Designing a minibinder for a Bacillaceae EndoU domain-containing protein

Target, the EndoU domain-containing protein: MKSDTKITIGEETKVKKFIDSIDDLKDTGNFRDDRAVKHVFEGEINARGQAVGYHSEVMPNSPGRPIPGTESSPNQYGVYRAEIEVNGVPKTSNGGISTFFPKDWDAQEIVNAINEAYRNKQFVPGTRNTYVGDLPNGMEIQMYINGDGKIISAYPLY

Starting binder, 87 residues: QNYSIDEENFDFDNPESMKELFEVIKKLSPEMQEILYDLLEMVKNGASPEELEGLIADQELAPPEENNFLVAIVEIAQKYLAEKAAQ

Backbone model:
């Protein structure tokens, strides 16, 4: 059975190559906490019952999902937009729309990109807490950063 | 549009401060008014500064021109609640 790699290969490739929980993400220290990470991958329901966040479809058990038929064409970087819901609650207010990291990025690539943007972030003049960082390919990531220098929210710009 | 209050001297316990705040709130979008009324209820009920930080994430629901005011009021409320908890 030691030479039967079918079970071992399946476990190794499935577990090690697919991150399906935010607890398995590495290098999340620039985020304020797990809630800020969940804001990106799962979205939130706030105290008023409104859906906020949700910027990637990569997590298989996310309570967020895009609303069918609302997805934009991706831009040159693969960034796209869609109306969304979290736990069946539509995101509403001035857009109802979330902007998404490219579909072919895995969860750790998204965290790594956010960290890259964080390292080269520039303050947005006229705001109190908004920063934008560029990736090497020109893609932009906007972040809200608190007084301790921690990311509360991060999403790509379309 | 510029939405502002006297942040340096603002005090949730001062009726003149609250009057100034409400004069600004009434000019905001309905969405922002709802967020700020929830903030006021949280302050009244003694929410933690950490609980109020959740409203910063709600920034993305607000019209962009109102975002700075929301952040300013949340920061004032966090300071107020932290000071009340230390008494």
């Amino acid at each position: 059975m030691k030479s039967d790699t079918k079970i071992t290969i399946g476990e190794e490739t499935k577990v090690k190559k697919f991150i399906d929980s935010i607890d398995d993400l590495k290098d999340t220290g620039n985020f304020r906490d797990d809630r800020a990470v969940k804001h990106v991958f799962e979205g939130e329901i706030n105290a008023r019952g409104q859906a906020v966040g949700y910027h990637s479809e990569v997590m298989p058990n996310s309570p967020g999902r895009p609303i069918p038929g609302t997805e934009s064409s991706p831009n040159q970087y693969g960034v796209y937009r869609a109306e969304i819901e979290v736990n069946g609650v539509p995101k509403t207010s001035n857009g109802g729309i979330s902007t998404f990291f490219p579909k072919d990025w895995d969860a750790q690539e998204i965290v790594n990109a956010i960290n890259e943007a964080y390292r080269n972030k520039q303050f947005v003049p006229g705001t109190r807490n908004t920063y934008v960082g560029d990736l090497p390919n020109g893609m932009e990531i906007q972040m809200y950063i608190n007084g301790d220098g921690k990311i509360i929210s991060a999403y790509p710009l379309y | 549009q510029n939405y502002s209050i006297d942040e340096e001297n603002f005090d949730f316990d001062n009726p003149e401060s609250m009057k100034e705040l409400f004069e600004v709130i009434k000019k905001l979008s309905p969405e922002m008014q709802e967020i700020l009324y929830d903030l006021l209820e949280m302050v009244k009920n003694g929410a933690s500064p950490e609980e109020l930080e959740g409203l910063i994430a709600d920034q993305e629901l607000a019209p962009p021109e109102e975002n700075n005011f929301l952040v300013a009021i949340v920061e004032i409320a966090q300071k107020y609640l932290a000071e009340k908890a230390a008494q």

The site on the target includes helical residues R35 and H39, strand residues such as N46, Y144, N146 and I152, and loop residues such as R32, R48, K91, R128 and N129. All structures and outcomes here are computed, not measured. Each trial changes the current lead, initially the starting binder, and is compared with it.

Trial 1. Binder A57, in helix 3, grazes target H39, E44 and I152, while N67, in helix 4, has no lasting contact. After A57L and N67H, how well is the binder expected to bind?

Prediction: Probably about as well as before, so neither is kept. L57 packs against target H39, I152 and S153, and H67 hydrogen-bonds to N129 and meets Y144. The binder also shifts and its D58 leaves target N46, so gains and losses may cancel.

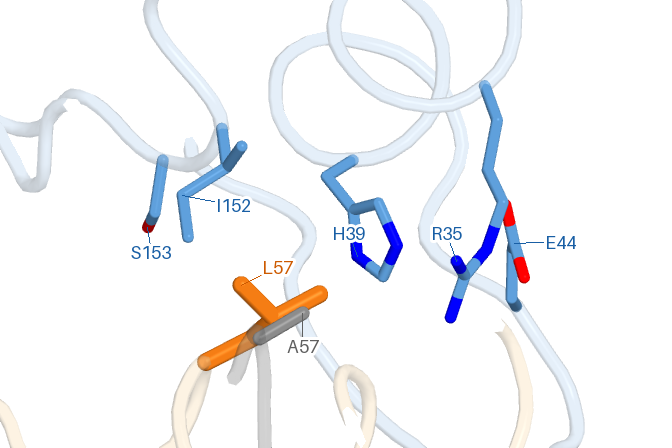
A57L near target H39, I152 and S153, with the old side chain gray, the new one orange and target residues blue. Here and below, any dashes link polar atoms that lie close in one sampled model; the text counts only contacts that most of the models share.

Trial 2. Binder E31, in helix 2, makes no regular contact, and E50, in helix 3, only brushes target R32. Do E31T and E50T weaken predicted binding?

Prediction: No, it is essentially unchanged, and the lead stays. The threonines engage the target no more than the glutamates did, suggesting that these charges matter little.

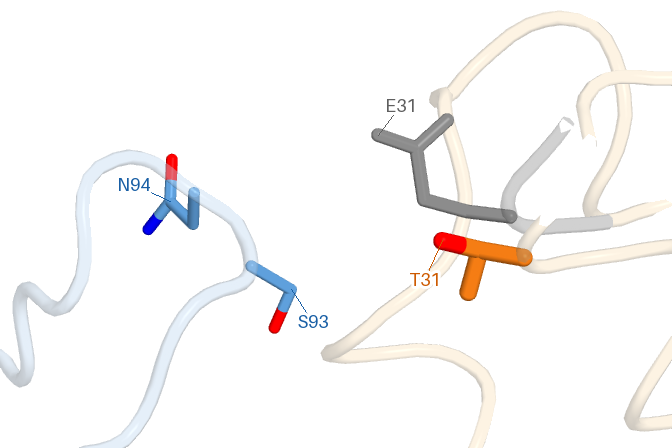
E31T with target S93 and N94.

Trial 3. Binder N67, in helix 4, has no stable partner on the target. Is N67W a gain, a loss or neutral for modelled binding?

Prediction: A large loss, and it is discarded. No reliable pose emerges, so the cause is uncertain. Histidine was accommodated here alongside A57L, so tryptophan may simply be too bulky.

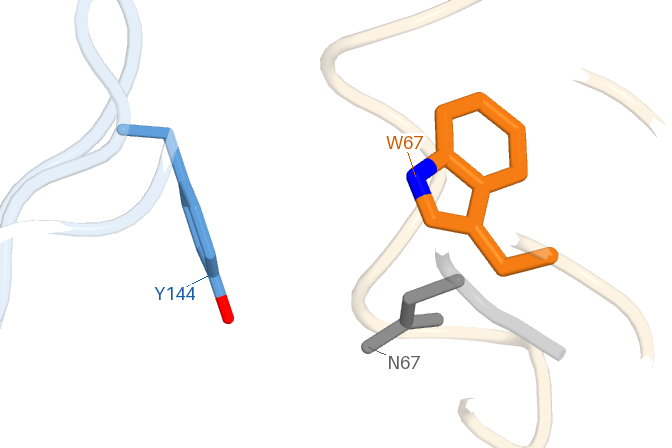
N67W with target Y144.

Trial 4. Binder V71, in helix 4, rests against target R128 and N129. True or false: V71D would boost predicted affinity.

Prediction: False; it goes down, and valine stays. D71 still touches R128 and hydrogen-bonds to N129, but binder N68 loses its packing on T127 and R128 and its bond to the R128 backbone. A nonpolar side chain may seat this target loop better than a charged one.

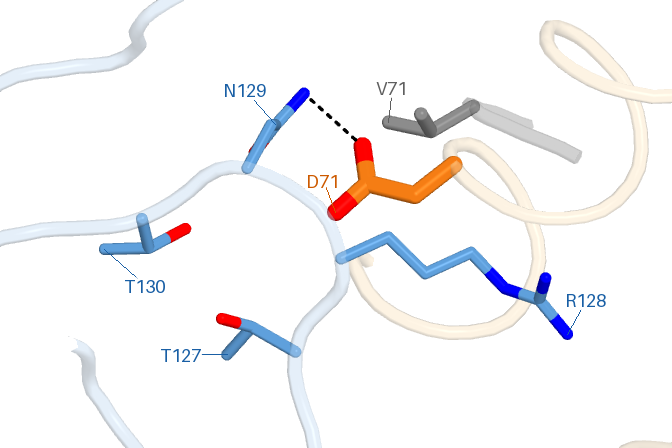
V71D with target T127, R128, N129 and T130.

Trial 5. Binder loop residue P63 lightly touches target N94. N68, in helix 4, hydrogen-bonds to the backbone of target G126 and R128 and lies against T127 and R128. Is P63Q with N68D a modelled improvement over the current lead?

Prediction: No, it is a step backward and is dropped. The pose is too uncertain to read. Aspartate lacks asparagine's hydrogen-bond donor, and removing proline may loosen the binder's loop, so either could be responsible.

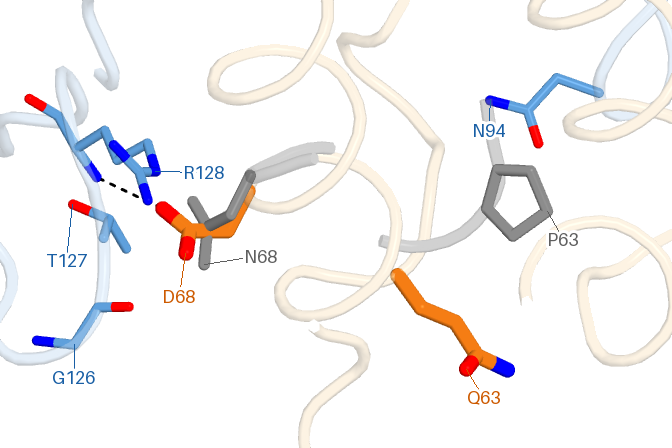
N68D and P63Q with target N94, G126, T127 and R128.

Trial 6. Binder I35, in helix 2, leans on target R48. Is I35L an upgrade for predicted binding?

Prediction: No, it is a sideways move and is not adopted. L35 loses that contact and the binder shifts, with its D58 trading target N46 and R48 for V52 and the G53 backbone. The original packing seems dispensable.

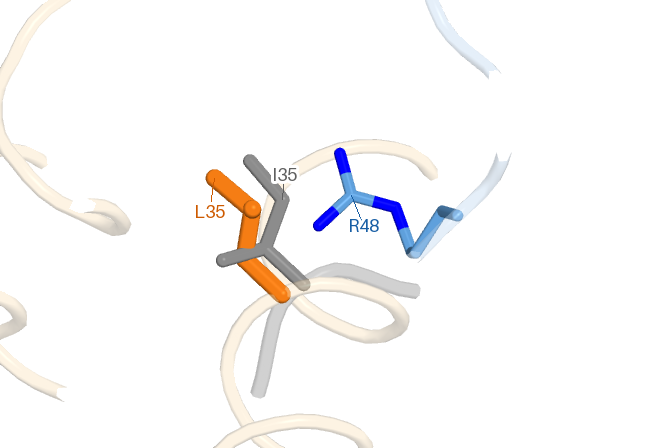
I35L with target R48.

Trial 7. Binder E75, in helix 4, forms a salt bridge with target R128. After E75Y, how well is the binder expected to bind?

Prediction: Probably less well, so glutamate stays. Y75 only skims target R128, N129 and I145, the pose moves, and binder D58 loses target N46 and R48. A neutral ring apparently cannot replace the charge pairing.

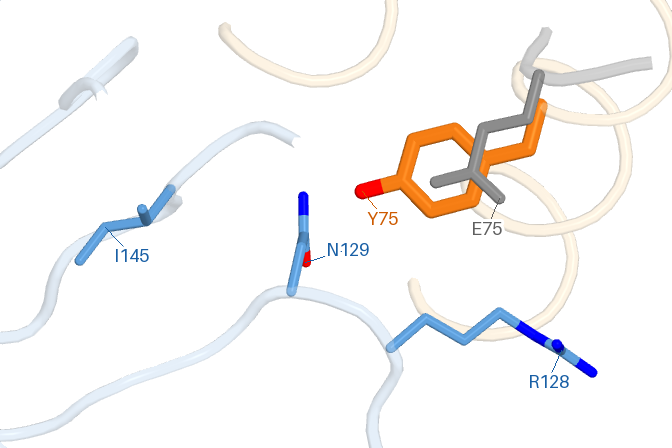
E75Y with target R128, N129 and I145.

Trial 8. Binder E53, in helix 3, salt-bridges target R32, hydrogen-bonds to N146 and packs against both and I152. Does E53R weaken predicted binding?

Prediction: Yes, greatly, and it is rejected. No dependable pose is found. Reversing the charge removes R32's partner and would put two positive side chains together, a likely explanation.

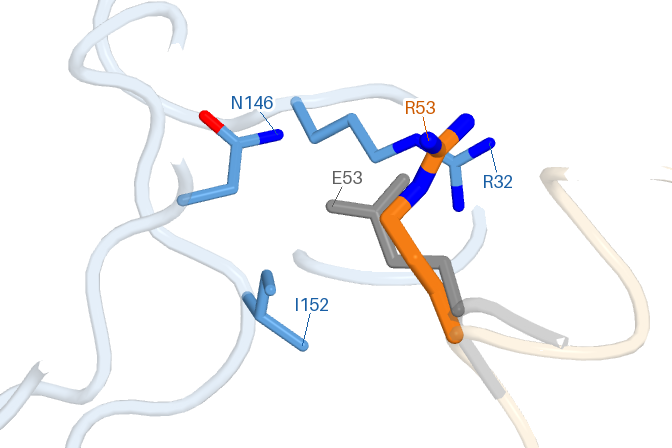
E53R laid onto the earlier design's pose, with target R32, N146 and I152.

Trial 9. Binder S17, in helix 1, has no lasting contact, while loop residue L61 lies against target Q50, V52, K91 and S93. Is S17D with L61D a gain, a loss or neutral for modelled binding?

Prediction: A gain, and this becomes the current lead. D61 forms a salt bridge with target R81, while D17 stays out of contact. Binder A57 gains a backbone hydrogen bond to target H39, though D58 loses its bridge to R48. An acid plausibly suits this polar, basic patch better than leucine, but neither substitution is tested alone.

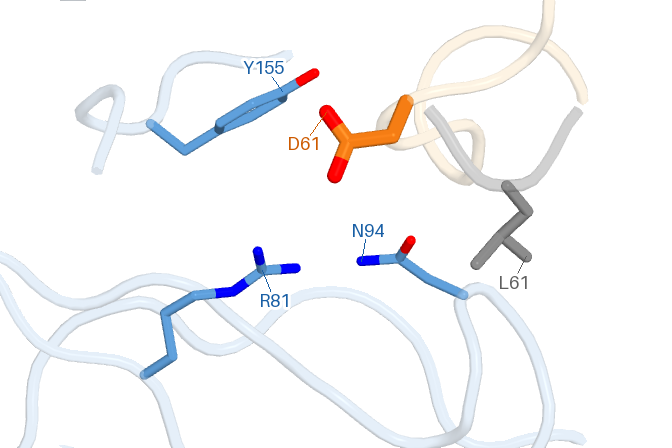
L61D with target R81, N94 and Y155, the old binder laid onto the new pose.

Trial 10. In binder helix 3, E51 has no regular partner, while E53 still holds target R32 and N146. True or false: E51Y with E53V would boost predicted affinity.

Prediction: False; it falls sharply, and both are discarded. The pose is unreliable. Valine, like arginine, cannot supply the negative charge facing R32, which makes E53V the likelier cause, although E51Y may contribute.

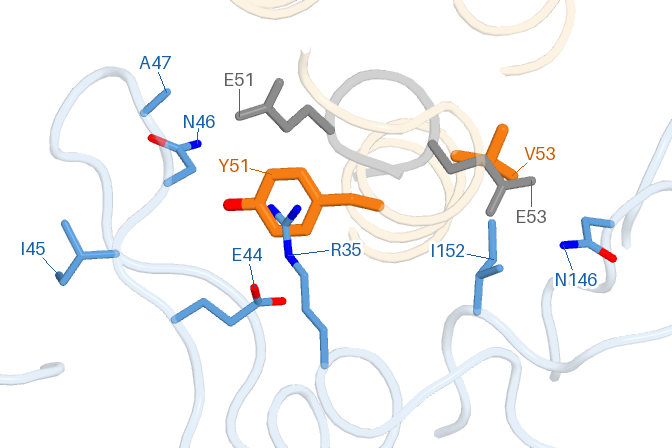
E53V and E51Y laid onto the earlier design's pose, with target R35, E44, N46, N146 and I152.

Trial 11. Binder Q59, in helix 3, hydrogen-bonds through its backbone to target Y144. Is Q59E a modelled improvement over the current lead?

Prediction: No, it is a setback, and glutamine stays. The backbone bond survives while nearby contacts reshuffle, with no clear explanation for the loss. Another acid among binder D58, E60 and D61 may crowd too much negative charge together.

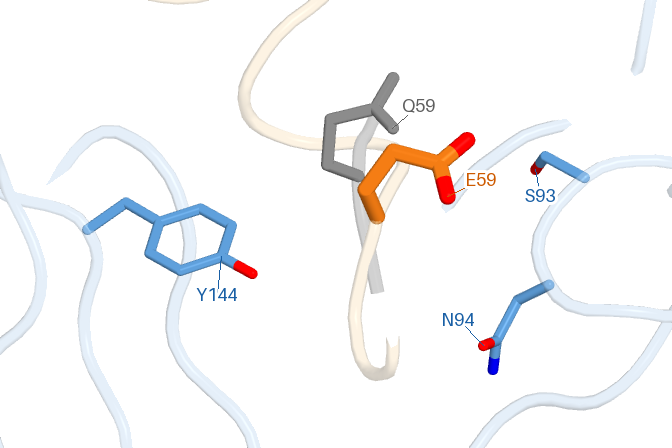
Q59E with target S93, N94 and Y144.

Trial 12. Binder loop residue E7 salt-bridges target R128, and L55, in helix 3, makes no consistent contact. Is E7Y with L55R an upgrade for predicted binding?

Prediction: No, it is a major downgrade and is dropped. No trustworthy pose results. Tyrosine removes a charge partner of R128, while arginine might disturb the binder's own packing or repel target R48; this trial cannot separate the two.

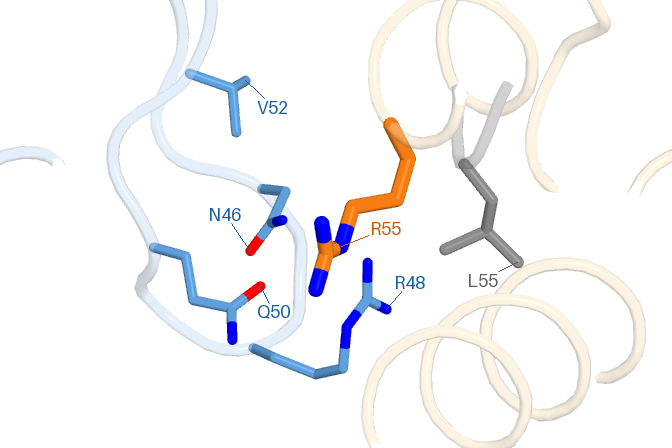
L55R laid onto the earlier design's pose, with target N46, R48, Q50 and V52.

Trial 13. Binder P49, in helix 3, has no sustained contact with the target. After P49A, how well is the binder expected to bind?

Prediction: Probably about as well, and proline stays. A49 is equally uninvolved, which may explain the tolerance, although binder Q59 loses its backbone bond to target Y144.

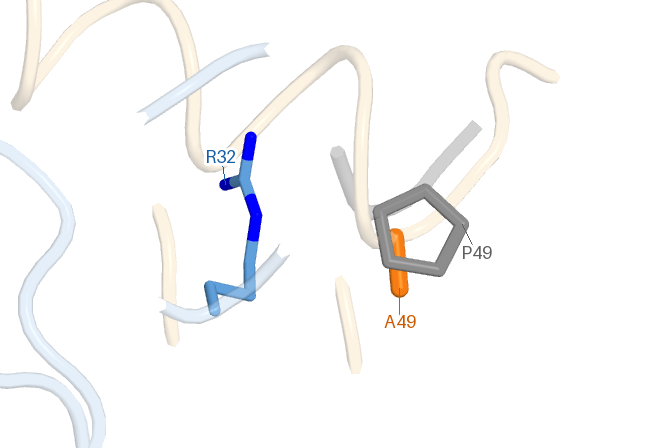
P49A with target R32.

Trial 14. In the current lead, binder N67 of helix 4 hydrogen-bonds to target N129. Does N67H weaken predicted binding?

Prediction: No, it strengthens it, and the variant becomes the current lead. H67 gives up that bond to pack against target Y144, while binder E60 gains a hydrogen bond to H39. A compact ring seems to fit beside the tyrosine where tryptophan may not. The level result in trial 1 could reflect either A57L or the absence of S17D and L61D.

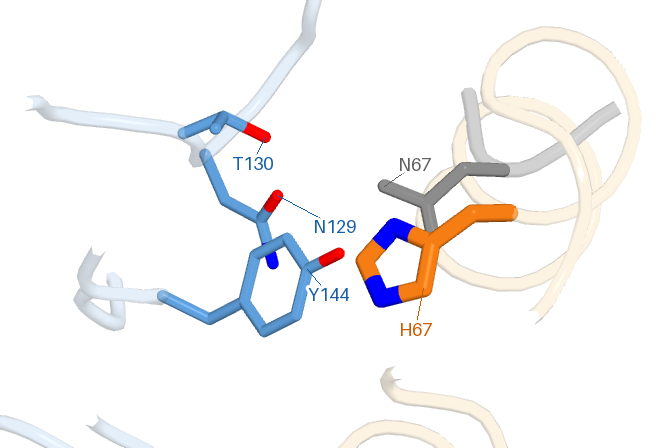
N67H with target N129, T130 and Y144.

Trial 15. Binder V74, in helix 4, has no persistent target contact. Is V74I a gain, a loss or neutral for modelled binding?

Prediction: A gain, and it is carried forward. I74 does not engage the target either, so any explanation is indirect. The extra carbon may improve packing within the binder, whose G54 now hydrogen-bonds through its backbone to target R35 while I56 settles against Y144.

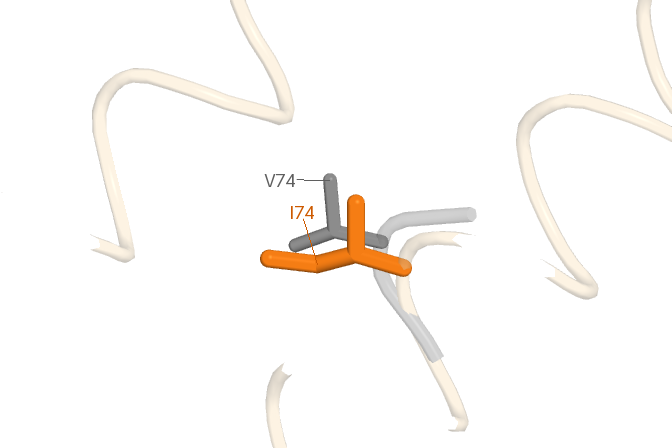
V74I, with no target residue close enough to be drawn.

The best design overall carries S17D, L61D, N67H and V74I. It is predicted to bind far better than the starting binder, with a confidently modelled interface.

Final binder: QNYSIDEENFDFDNPEDMKELFEVIKKLSPEMQEILYDLLEMVKNGASPEELEGLIADQEDAPPEEHNFLVAIIEIAQKYLAEKAAQ

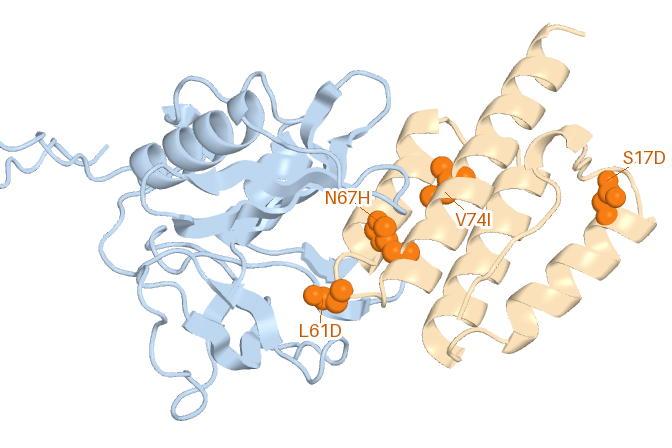
The final complex, with the target pale blue, the binder pale orange and side chains that differ from the start as orange spheres.

What does this target want from a binder? The predictions favor acids facing its basic residues, most clearly binder E53 against target R32 and binder E75 against target R128, which E7 also pairs with. Binder D61, introduced together with D17, finally pairs with target K91 and hydrogen-bonds to S93. Binder E34 and D38 meet target R48, D58 meets R35, and E60 bonds to H39, H55 and S153, though these four binder positions are never varied.

Alongside the charges, the models favor binder I56 and the modest ring of H67 against target Y144, and nonpolar V71 and the amide of N68 against the target loop from G126 to N129. Isoleucine is favored at binder position 74, away from the interface. The predictions argue against losing the acid at binder positions 53 or 75, placing tryptophan at 67, or adding acid indiscriminately, since both Q59E and V71D lower computed binding.